A nanobody against a GST N-terminal domain

A glutamine on a target helix sits in the middle of this binding site, with two valines about a turn before it, a tyrosine next to it and an aspartate a turn after. The target is a GST N-terminal domain-containing protein from Gammaproteobacteria, and the binder is a nanobody. All structures and effects described here are computed, and none has been confirmed by experiment.

The target sequence, possibly one domain of the protein: MKLYFSKGACSLGVRILINELGLDVEYESVNLRSKTTEKGDNFLDINPKGAVPVLEITPEKRLTENVVILQYLADTHNAASLLPAVVKSLKEEQ

The starting nanobody: QVQLQESGGGLVQAGGSLRLSCAASGNISSSYSNGWYRQAPGKEREFVAAIYGDDYINYADSVKGRFTISRDNAKNTVYLQMNSLKPEDTAVYYCASGFGTYWGQGTQVTVSS

This is the structural model for those sequences.
């Protein structure tokens, strides 16, 4: 799996859950001003909304939105019990 | 606010089928995910099936090929078609929406051998 993220963007909840679950995830940073990835790709081809995070499950299947990605990861790893703490952390970051 | 109500549970013989429904009081497509979870006595609640975003569907390995999740946005209803039921499928089945914020009260499914 690959996670598109931006330093300082609100993707902390997804990264926390990845870490708690011990998942092997490739990270690729996105410059939100230029809409380019660290590999030089046009991020608007990856997510037309231009927003992070984006979880690439396969090259053909990507999930957008923090809450969708969190639910997918928790479900796939039988970790729904972690979601209340992650949700609380997200609300407190606002 | 979304209120969720499960229905369609009951007692069924092994090999049988049930269709669960989860009726919502609000627009469920706006919650970005809809899912079914189950809890057997003395066990943790476990993932069964979910629709993520518009059309990404995932199933627990234990139910793949036997269960089918679907969503009717016009009726604000999520379904779980359960075929080839086994005694180990016995549990209270819950639907959830809105990133686990909204949960139904649960419906009992009992599969006898």
């Amino acid at each position: 799996m690959k996670l598109y993220f931006s330093k300082g963007a609100c993707s902390l909840g997804v990264r926390i859950l990845i870490n708690e679950l011990g998942l092997d995830v490739e990270y690729e940073s996105v410059n939100l001003r230029s809409k380019t990835t660290e590999k030089g790709d046009n991020f608007l081809d990856i997510n037309p909304k231009g927003a992070v995070p984006v979880l690439e499950i396969t090259p053909e299947k990507r999930l957008t939105e923090n809450v969708v990605i969190l639910q997918y990861l928790a479900d796939t790893h039988n970790a729904a019990s972690l979601l209340p703490a992650v949700v609380k952390s997200l609300k407190e970051e606002q | 606010q979304v209120q969720l109500q499960e229905s369609g549970g009951g007692l069924v013989q092994a090999g049988g089928s049930l269709r669960l429904s989860c009726a919502a009081s609000g627009n469920i497509s706006s919650s970005y995910s809809n899912g079914w979870y189950r809890q057997a006595p003395g066990k943790e609640r476990e993932f069964v099936a979910a629709i993520y975003g518009d059309d990404y569907i995932n199933y627990a390995d234990s139910v793949k090929g036997r269960f089918t999740i679907s969503r009717d946005n016009a009726k604000n209803t999520v379904y779980l078609q359960m075929n080839s039921l086994k005694p180990e499928d016995t549990a209270v089945y819950y639907c959830a929406s809105g990133f686990g914020t909204y949960w139904g009260q649960g419906t009992q499914v009992t599969v006898s051998s």

Numbering runs sequentially along each chain, not by an antibody scheme. The central glutamine is the target's Q71. The binder's framework Y37 hydrogen-bonds to it and to D75, and framework F47 rests against D75. In CDR1, Y32 covers the target's V67 and V68. In CDR2, Y52 lies across L63, Q71, Y72 and D75, while D55 forms a salt bridge with K61. In CDR3, F99 meets V67, L70, Q71, L83 and V87. Each trial changes the binder and is compared with the baseline, the best design so far.

Trial 1 is Y32L/Y52S, and the predicted complex is far less stable. No reliable pose emerges. Leucine replaces the ring over the target's two valines, and serine is too short to cover what Y52 covered or to put a hydroxyl in the same place near D75. Either loss could be responsible.

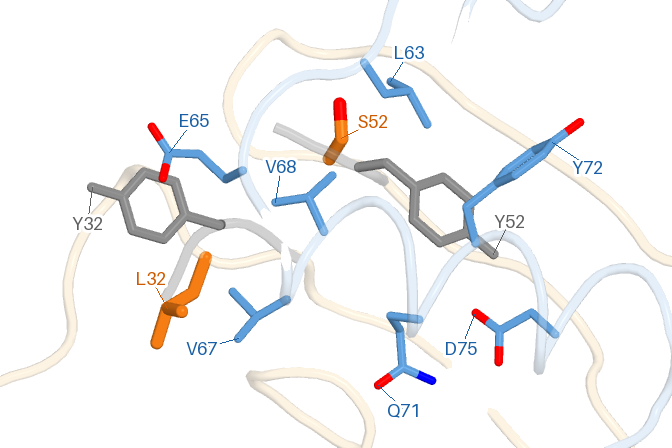
Y32L/Y52S laid onto the earlier pose near the target's V67, V68, Q71, Y72 and D75, with old side chains gray, new ones orange and target residues blue. These views use one predicted model apiece and draw its polar contacts as dashes; only those that persist from model to model count as bonds in the text.

In trial 2, the affinity of N58Q/G100T is estimated to be higher than the baseline's. Binder position 58 trades a hydrogen bond to the target's T76 for packing against Y72. Where G100 only grazed Q71, threonine packs against it and adds a backbone hydrogen bond, although F99 loses its own Q71 contact. The gain may come from either position, and both changes enter the baseline.

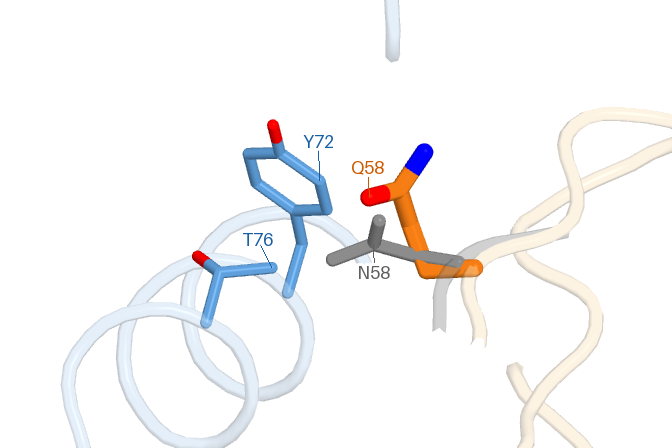
N58Q beside the target's Y72 and T76.

With G53I/T100E in trial 3, the binder is expected to hold the target far more loosely, and it has no dependable pose. The binder's G53 lay just within reach of V68, where a branched side chain may not fit. Glutamate also puts a charge where T100 met Q71, not far from the target's acidic D75.

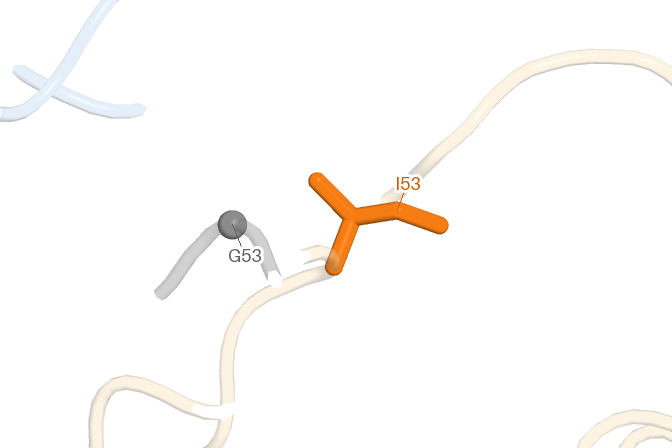
G53I laid onto the earlier pose, with no target residue close enough to be drawn.

After Y52F/G98S in trial 4, the modelled complex is much less stable, with no trustworthy placement. Phenylalanine keeps the ring but lacks the hydroxyl to bond with the target's D75. That is a tempting explanation, but serine simultaneously replaces a glycine that skimmed Q71, so the hydroxyl is not tested alone.

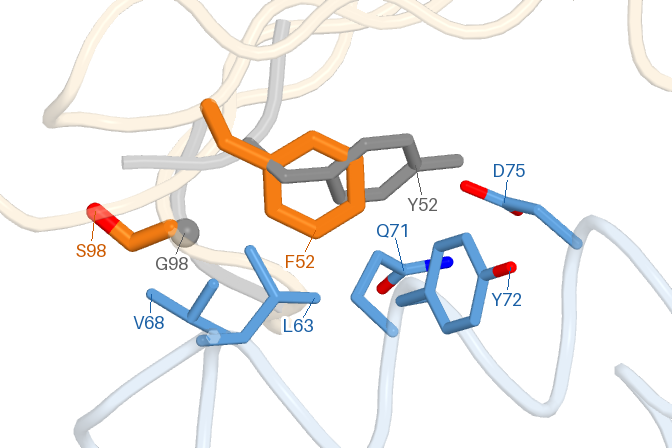
Y52F/G98S laid onto the earlier pose near the target's L63, V68, Q71, Y72 and D75.

Trial 5, S33A/I57T, has an estimated affinity far below the baseline's, and its pose is uncertain. The binder's S33 sat against Q71, while its I57 had no consistent target contact. Losing the serine hydroxyl or altering the support for CDR2 could matter, but the contacts do not explain so large a drop.

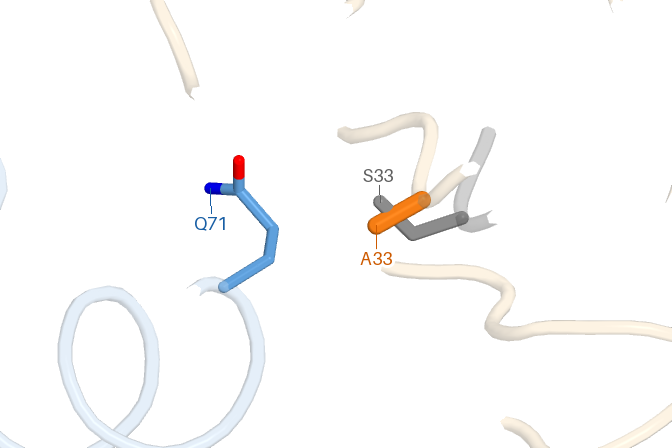
S33A beside the target's Q71.

Once Y56L/F99S is introduced in trial 6, the binder is predicted to bind more tightly. Leucine keeps the tyrosine's contacts with the target's K61, L63 and Y72, giving up only I57. Serine abandons the phenylalanine's packing on V67, L70 and V87 and just brushes Q71. Fewer contacts do not by themselves explain a gain, though smaller side chains may let the loops settle more comfortably. Both changes are carried forward.

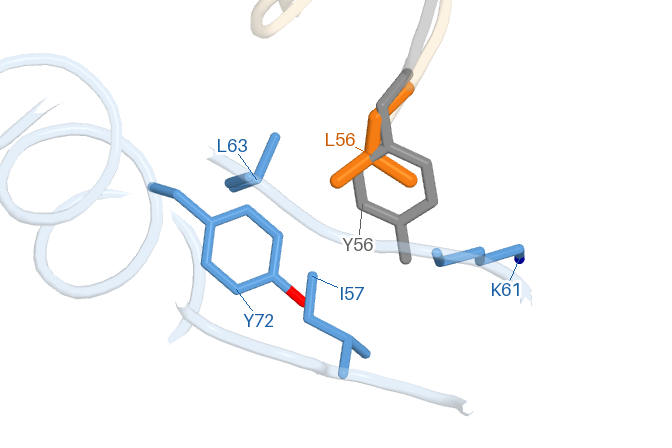
Y56L among the target's I57, K61, L63 and Y72.

Following A50S/S99L in trial 7, the computed complex is far less stable. Binder position 50 only grazes D75 with either side chain, and L99 regains packing on the target's V67. Restoring that hydrophobic contact is evidently not enough, and the contacts leave the loss unexplained.

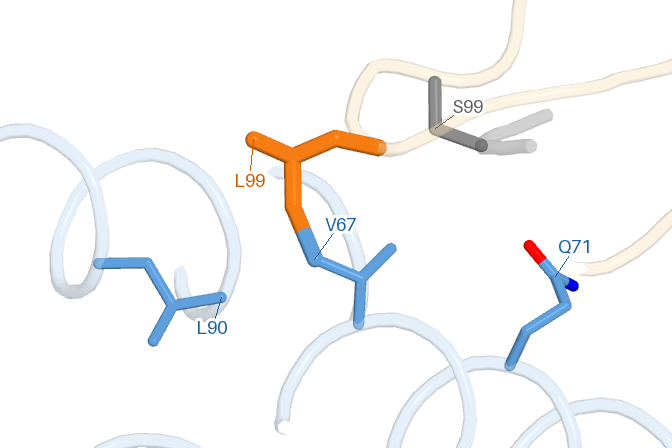
S99L near the target's V67, Q71 and L90.

For S33G/G53P in trial 8, estimated affinity falls far below the baseline's. Proline packs on the target's V68, which G53 hardly reached, and G33 keeps only a faint touch on Q71. Elsewhere, the binder's Y37 loses its hydrogen bond to Q71, and Y52 stops packing on L63 and D75. The altered backbone preferences may gain a peripheral contact at the expense of central ones.

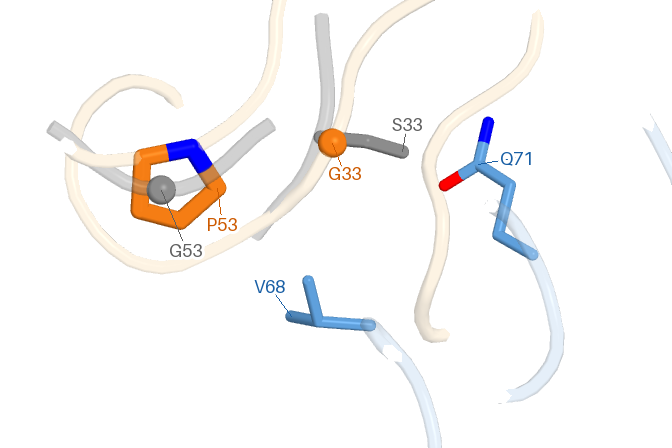
S33G/G53P beside the target's V68 and Q71.

With S31R/G98A in trial 9, predicted binding is much looser. Locally the changes look attractive. Both old residues barely reached the target, whereas R31 forms a salt bridge with E65, and A98 packs on V67 and V68 and bonds to Q71 through its backbone. But the pose shifts, bringing the binder's Y37 against A80, so the new contacts may belong to a poorer overall fit.

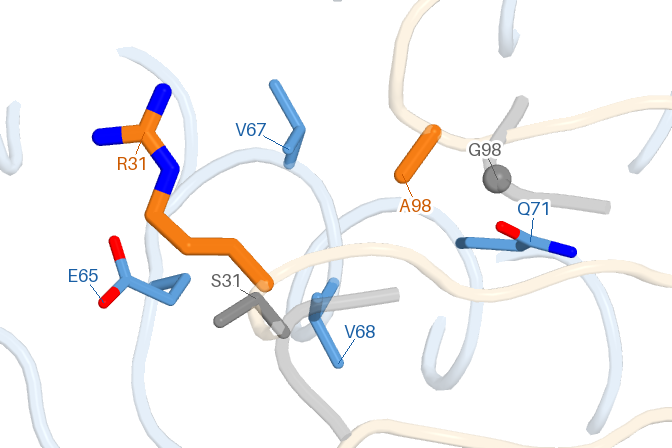
S31R/G98A near the target's E65, V67, V68 and Q71.

Trial 10, G53W/T100Q, leaves the modelled complex far less stable and without a credible pose. Tryptophan puts the largest side chain where glycine sat beside the target's V68, so crowding is plausible. Replacing T100 may also disturb its backbone bond to Q71.

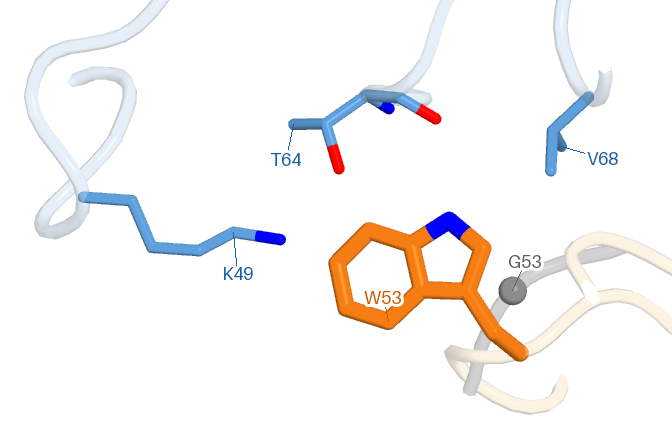
G53W laid onto the earlier pose near the target's K49, T64 and V68.

In trial 11, the affinity of S33T/G98R is estimated to be close to the baseline's, and the changes are not kept. Threonine turns the serine's light touch on Q71 into packing, and the binder's T100 gains a hydrogen bond to the same glutamine. R98 makes no lasting target contact, which may be why so large a residue is tolerated.

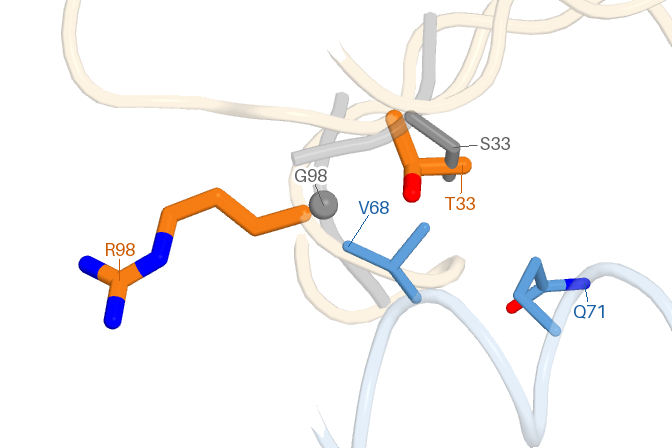
S33T/G98R near the target's V68 and Q71.

With S33V/T100N in trial 12, the binder is expected to bind much as before, so the baseline stays. Valine packs on the target's V68 and Q71, which serine only brushed. Asparagine packs against Q71 and hydrogen-bonds to it, in place of the threonine's backbone bond. Binder position 33 therefore seems able to do without a hydroxyl, at least in this pairing.

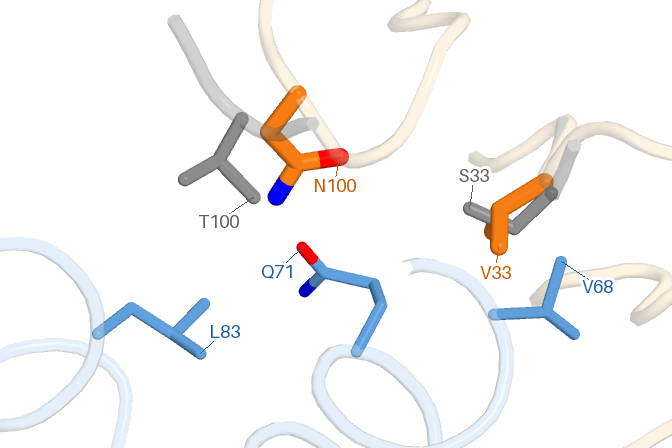
S33V/T100N near the target's V68, Q71 and L83.

Following S31I/G53R in trial 13, the predicted complex is much less stable and no convincing pose forms. The binder's S31 had only glancing contacts with E65, V67 and V68. Although arginine might seem suited to the nearby E65, suspicion falls on position 53, since every pair that removes its glycine has fared badly.

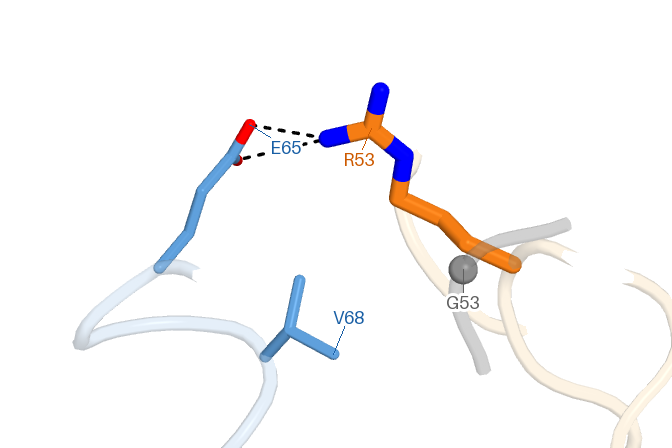
G53R near the target's E65 and V68.

Trial 14, Y52V/L56I, has a far lower estimated affinity than the baseline, with no reliable pose. Valine cannot span the target surface from L63 to D75 or supply the tyrosine's hydrogen bond. Isoleucine branches closer to the backbone than leucine and may also fit less well against K61, L63 and Y72.

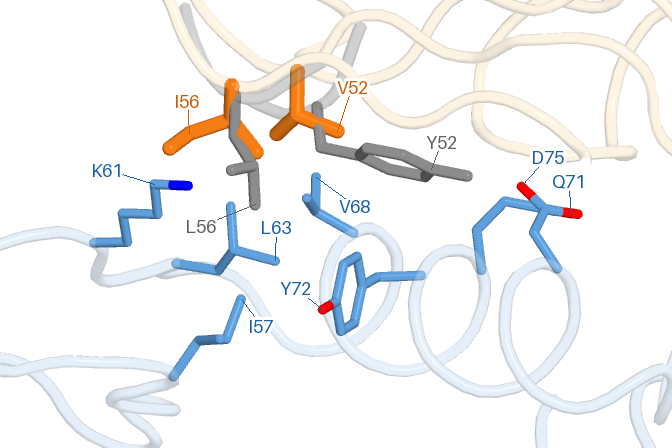
Y52V/L56I laid onto the earlier pose near the target's K61, L63, Q71, Y72 and D75.

With S99N/T100L in trial 15, the binder is predicted to bind more loosely, though the drop is less severe. N99 packs on the target's V67 and V87 and makes a backbone bond to Q71. L100 loses the threonine's backbone bond but packs on Q71, A80 and L83. Contact increases without benefit, perhaps partly because the polar asparagine lies against hydrophobic side chains.

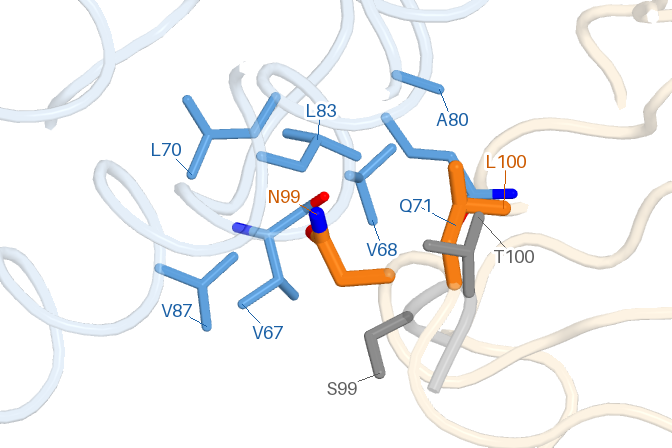
S99N/T100L among the target's V67, Q71, A80, L83 and V87.

After S33G/G98E in trial 16, the computed complex is far less stable and cannot be placed with confidence. Both original residues lightly touched the target's Q71. Glycine may loosen CDR1, and glutamate may bring an unpartnered charge toward V67 and V68. Size alone is a poor explanation at binder position 98, given that arginine was tolerated.

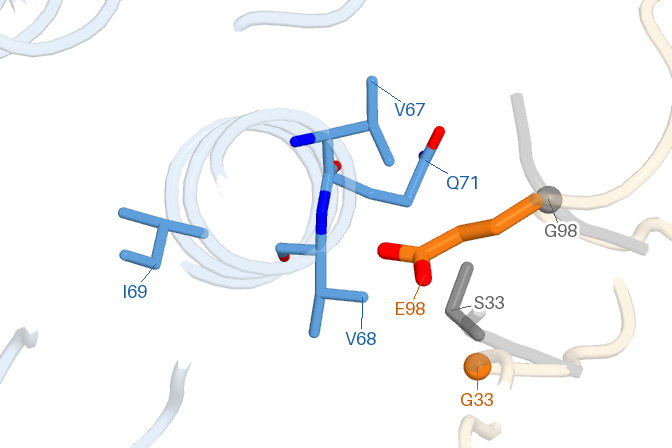
S33G/G98E laid onto the earlier pose near the target's V67, V68, I69 and Q71.

In trial 17, the affinity of S31I/T100H is estimated to be higher than the baseline's. Histidine gives up the threonine's backbone bond, but packs on the target's Q71 and L83 and hydrogen-bonds to D75. A ring with polar nitrogens suits this boundary between hydrophobic and acidic surface. I31 has no steady target contact, yet the binder's Y32 gains packing on E65 and V68, and A96 gains a backbone bond to Q71, so an indirect contribution is possible. Both changes join the baseline. The presence of I31 here also points to G53R as the likelier problem in trial 13.

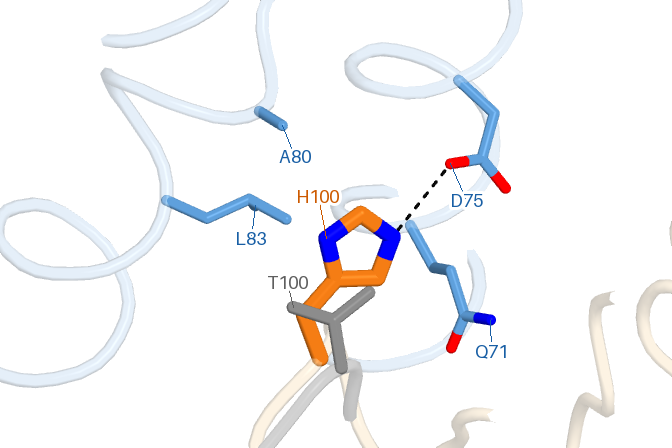
T100H among the target's Q71, D75, A80 and L83.

With Y52R/S99N in trial 18, predicted binding is far looser and no dependable pose remains. Arginine could in principle pair with the target's D75, but it lacks the tyrosine's broad aromatic face. Asparagine may also upset the binder's S99, which in this baseline bonds to the backbone of V67 and, through its own backbone, to Q71.

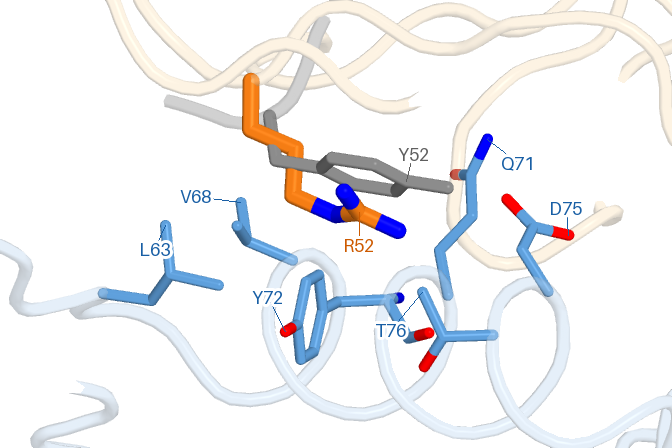
Y52R laid onto the earlier pose near the target's L63, Q71, Y72, D75 and T76.

The best design overall is the one from trial 17, carrying S31I/Y56L/N58Q/F99S/G100H relative to the start. Its modelled interface is confident, and it is predicted to bind far better than the starting nanobody.

Its sequence: QVQLQESGGGLVQAGGSLRLSCAASGNISSIYSNGWYRQAPGKEREFVAAIYGDDLIQYADSVKGRFTISRDNAKNTVYLQMNSLKPEDTAVYYCASGSHTYWGQGTQVTVSS

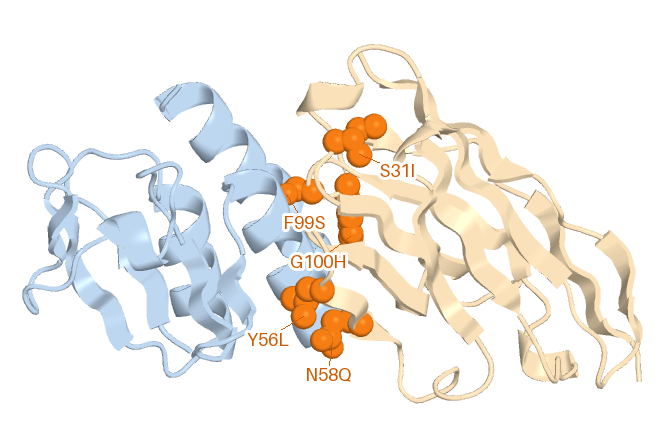
The whole final complex, with the target pale blue, the binder pale orange and side chains that differ from the start as orange spheres.

The predictions favor a binder that surrounds the target's Q71 and D75 with hydrogen bonds. The binder's Y37 bonds to both, Y52 and H100 bond to D75, and the backbone of A96, G98 and S99 bonds to Q71. Packing completes the interface, with Y32 on E65 and V68, F47 on D75, Y52 across L63 and Y72, L56 on K61, L63 and Y72, and Q58 on Y72 and T76. The favored side chains are tyrosine at binder position 52, a medium hydrophobic one at 56, a small polar one at 99, and one that can both pack and hydrogen-bond at 100.

They argue against replacing the binder's Y52 or G53, shrinking position 33, where threonine and valine are tolerated, or enlarging position 99 to reach the target's hydrophobic patch. Glycine remains the safest choice at 98. Since every change came in a pair, these preferences are inferences, but in these models extra contacts are of little use when the fit around Q71 and D75 is disturbed.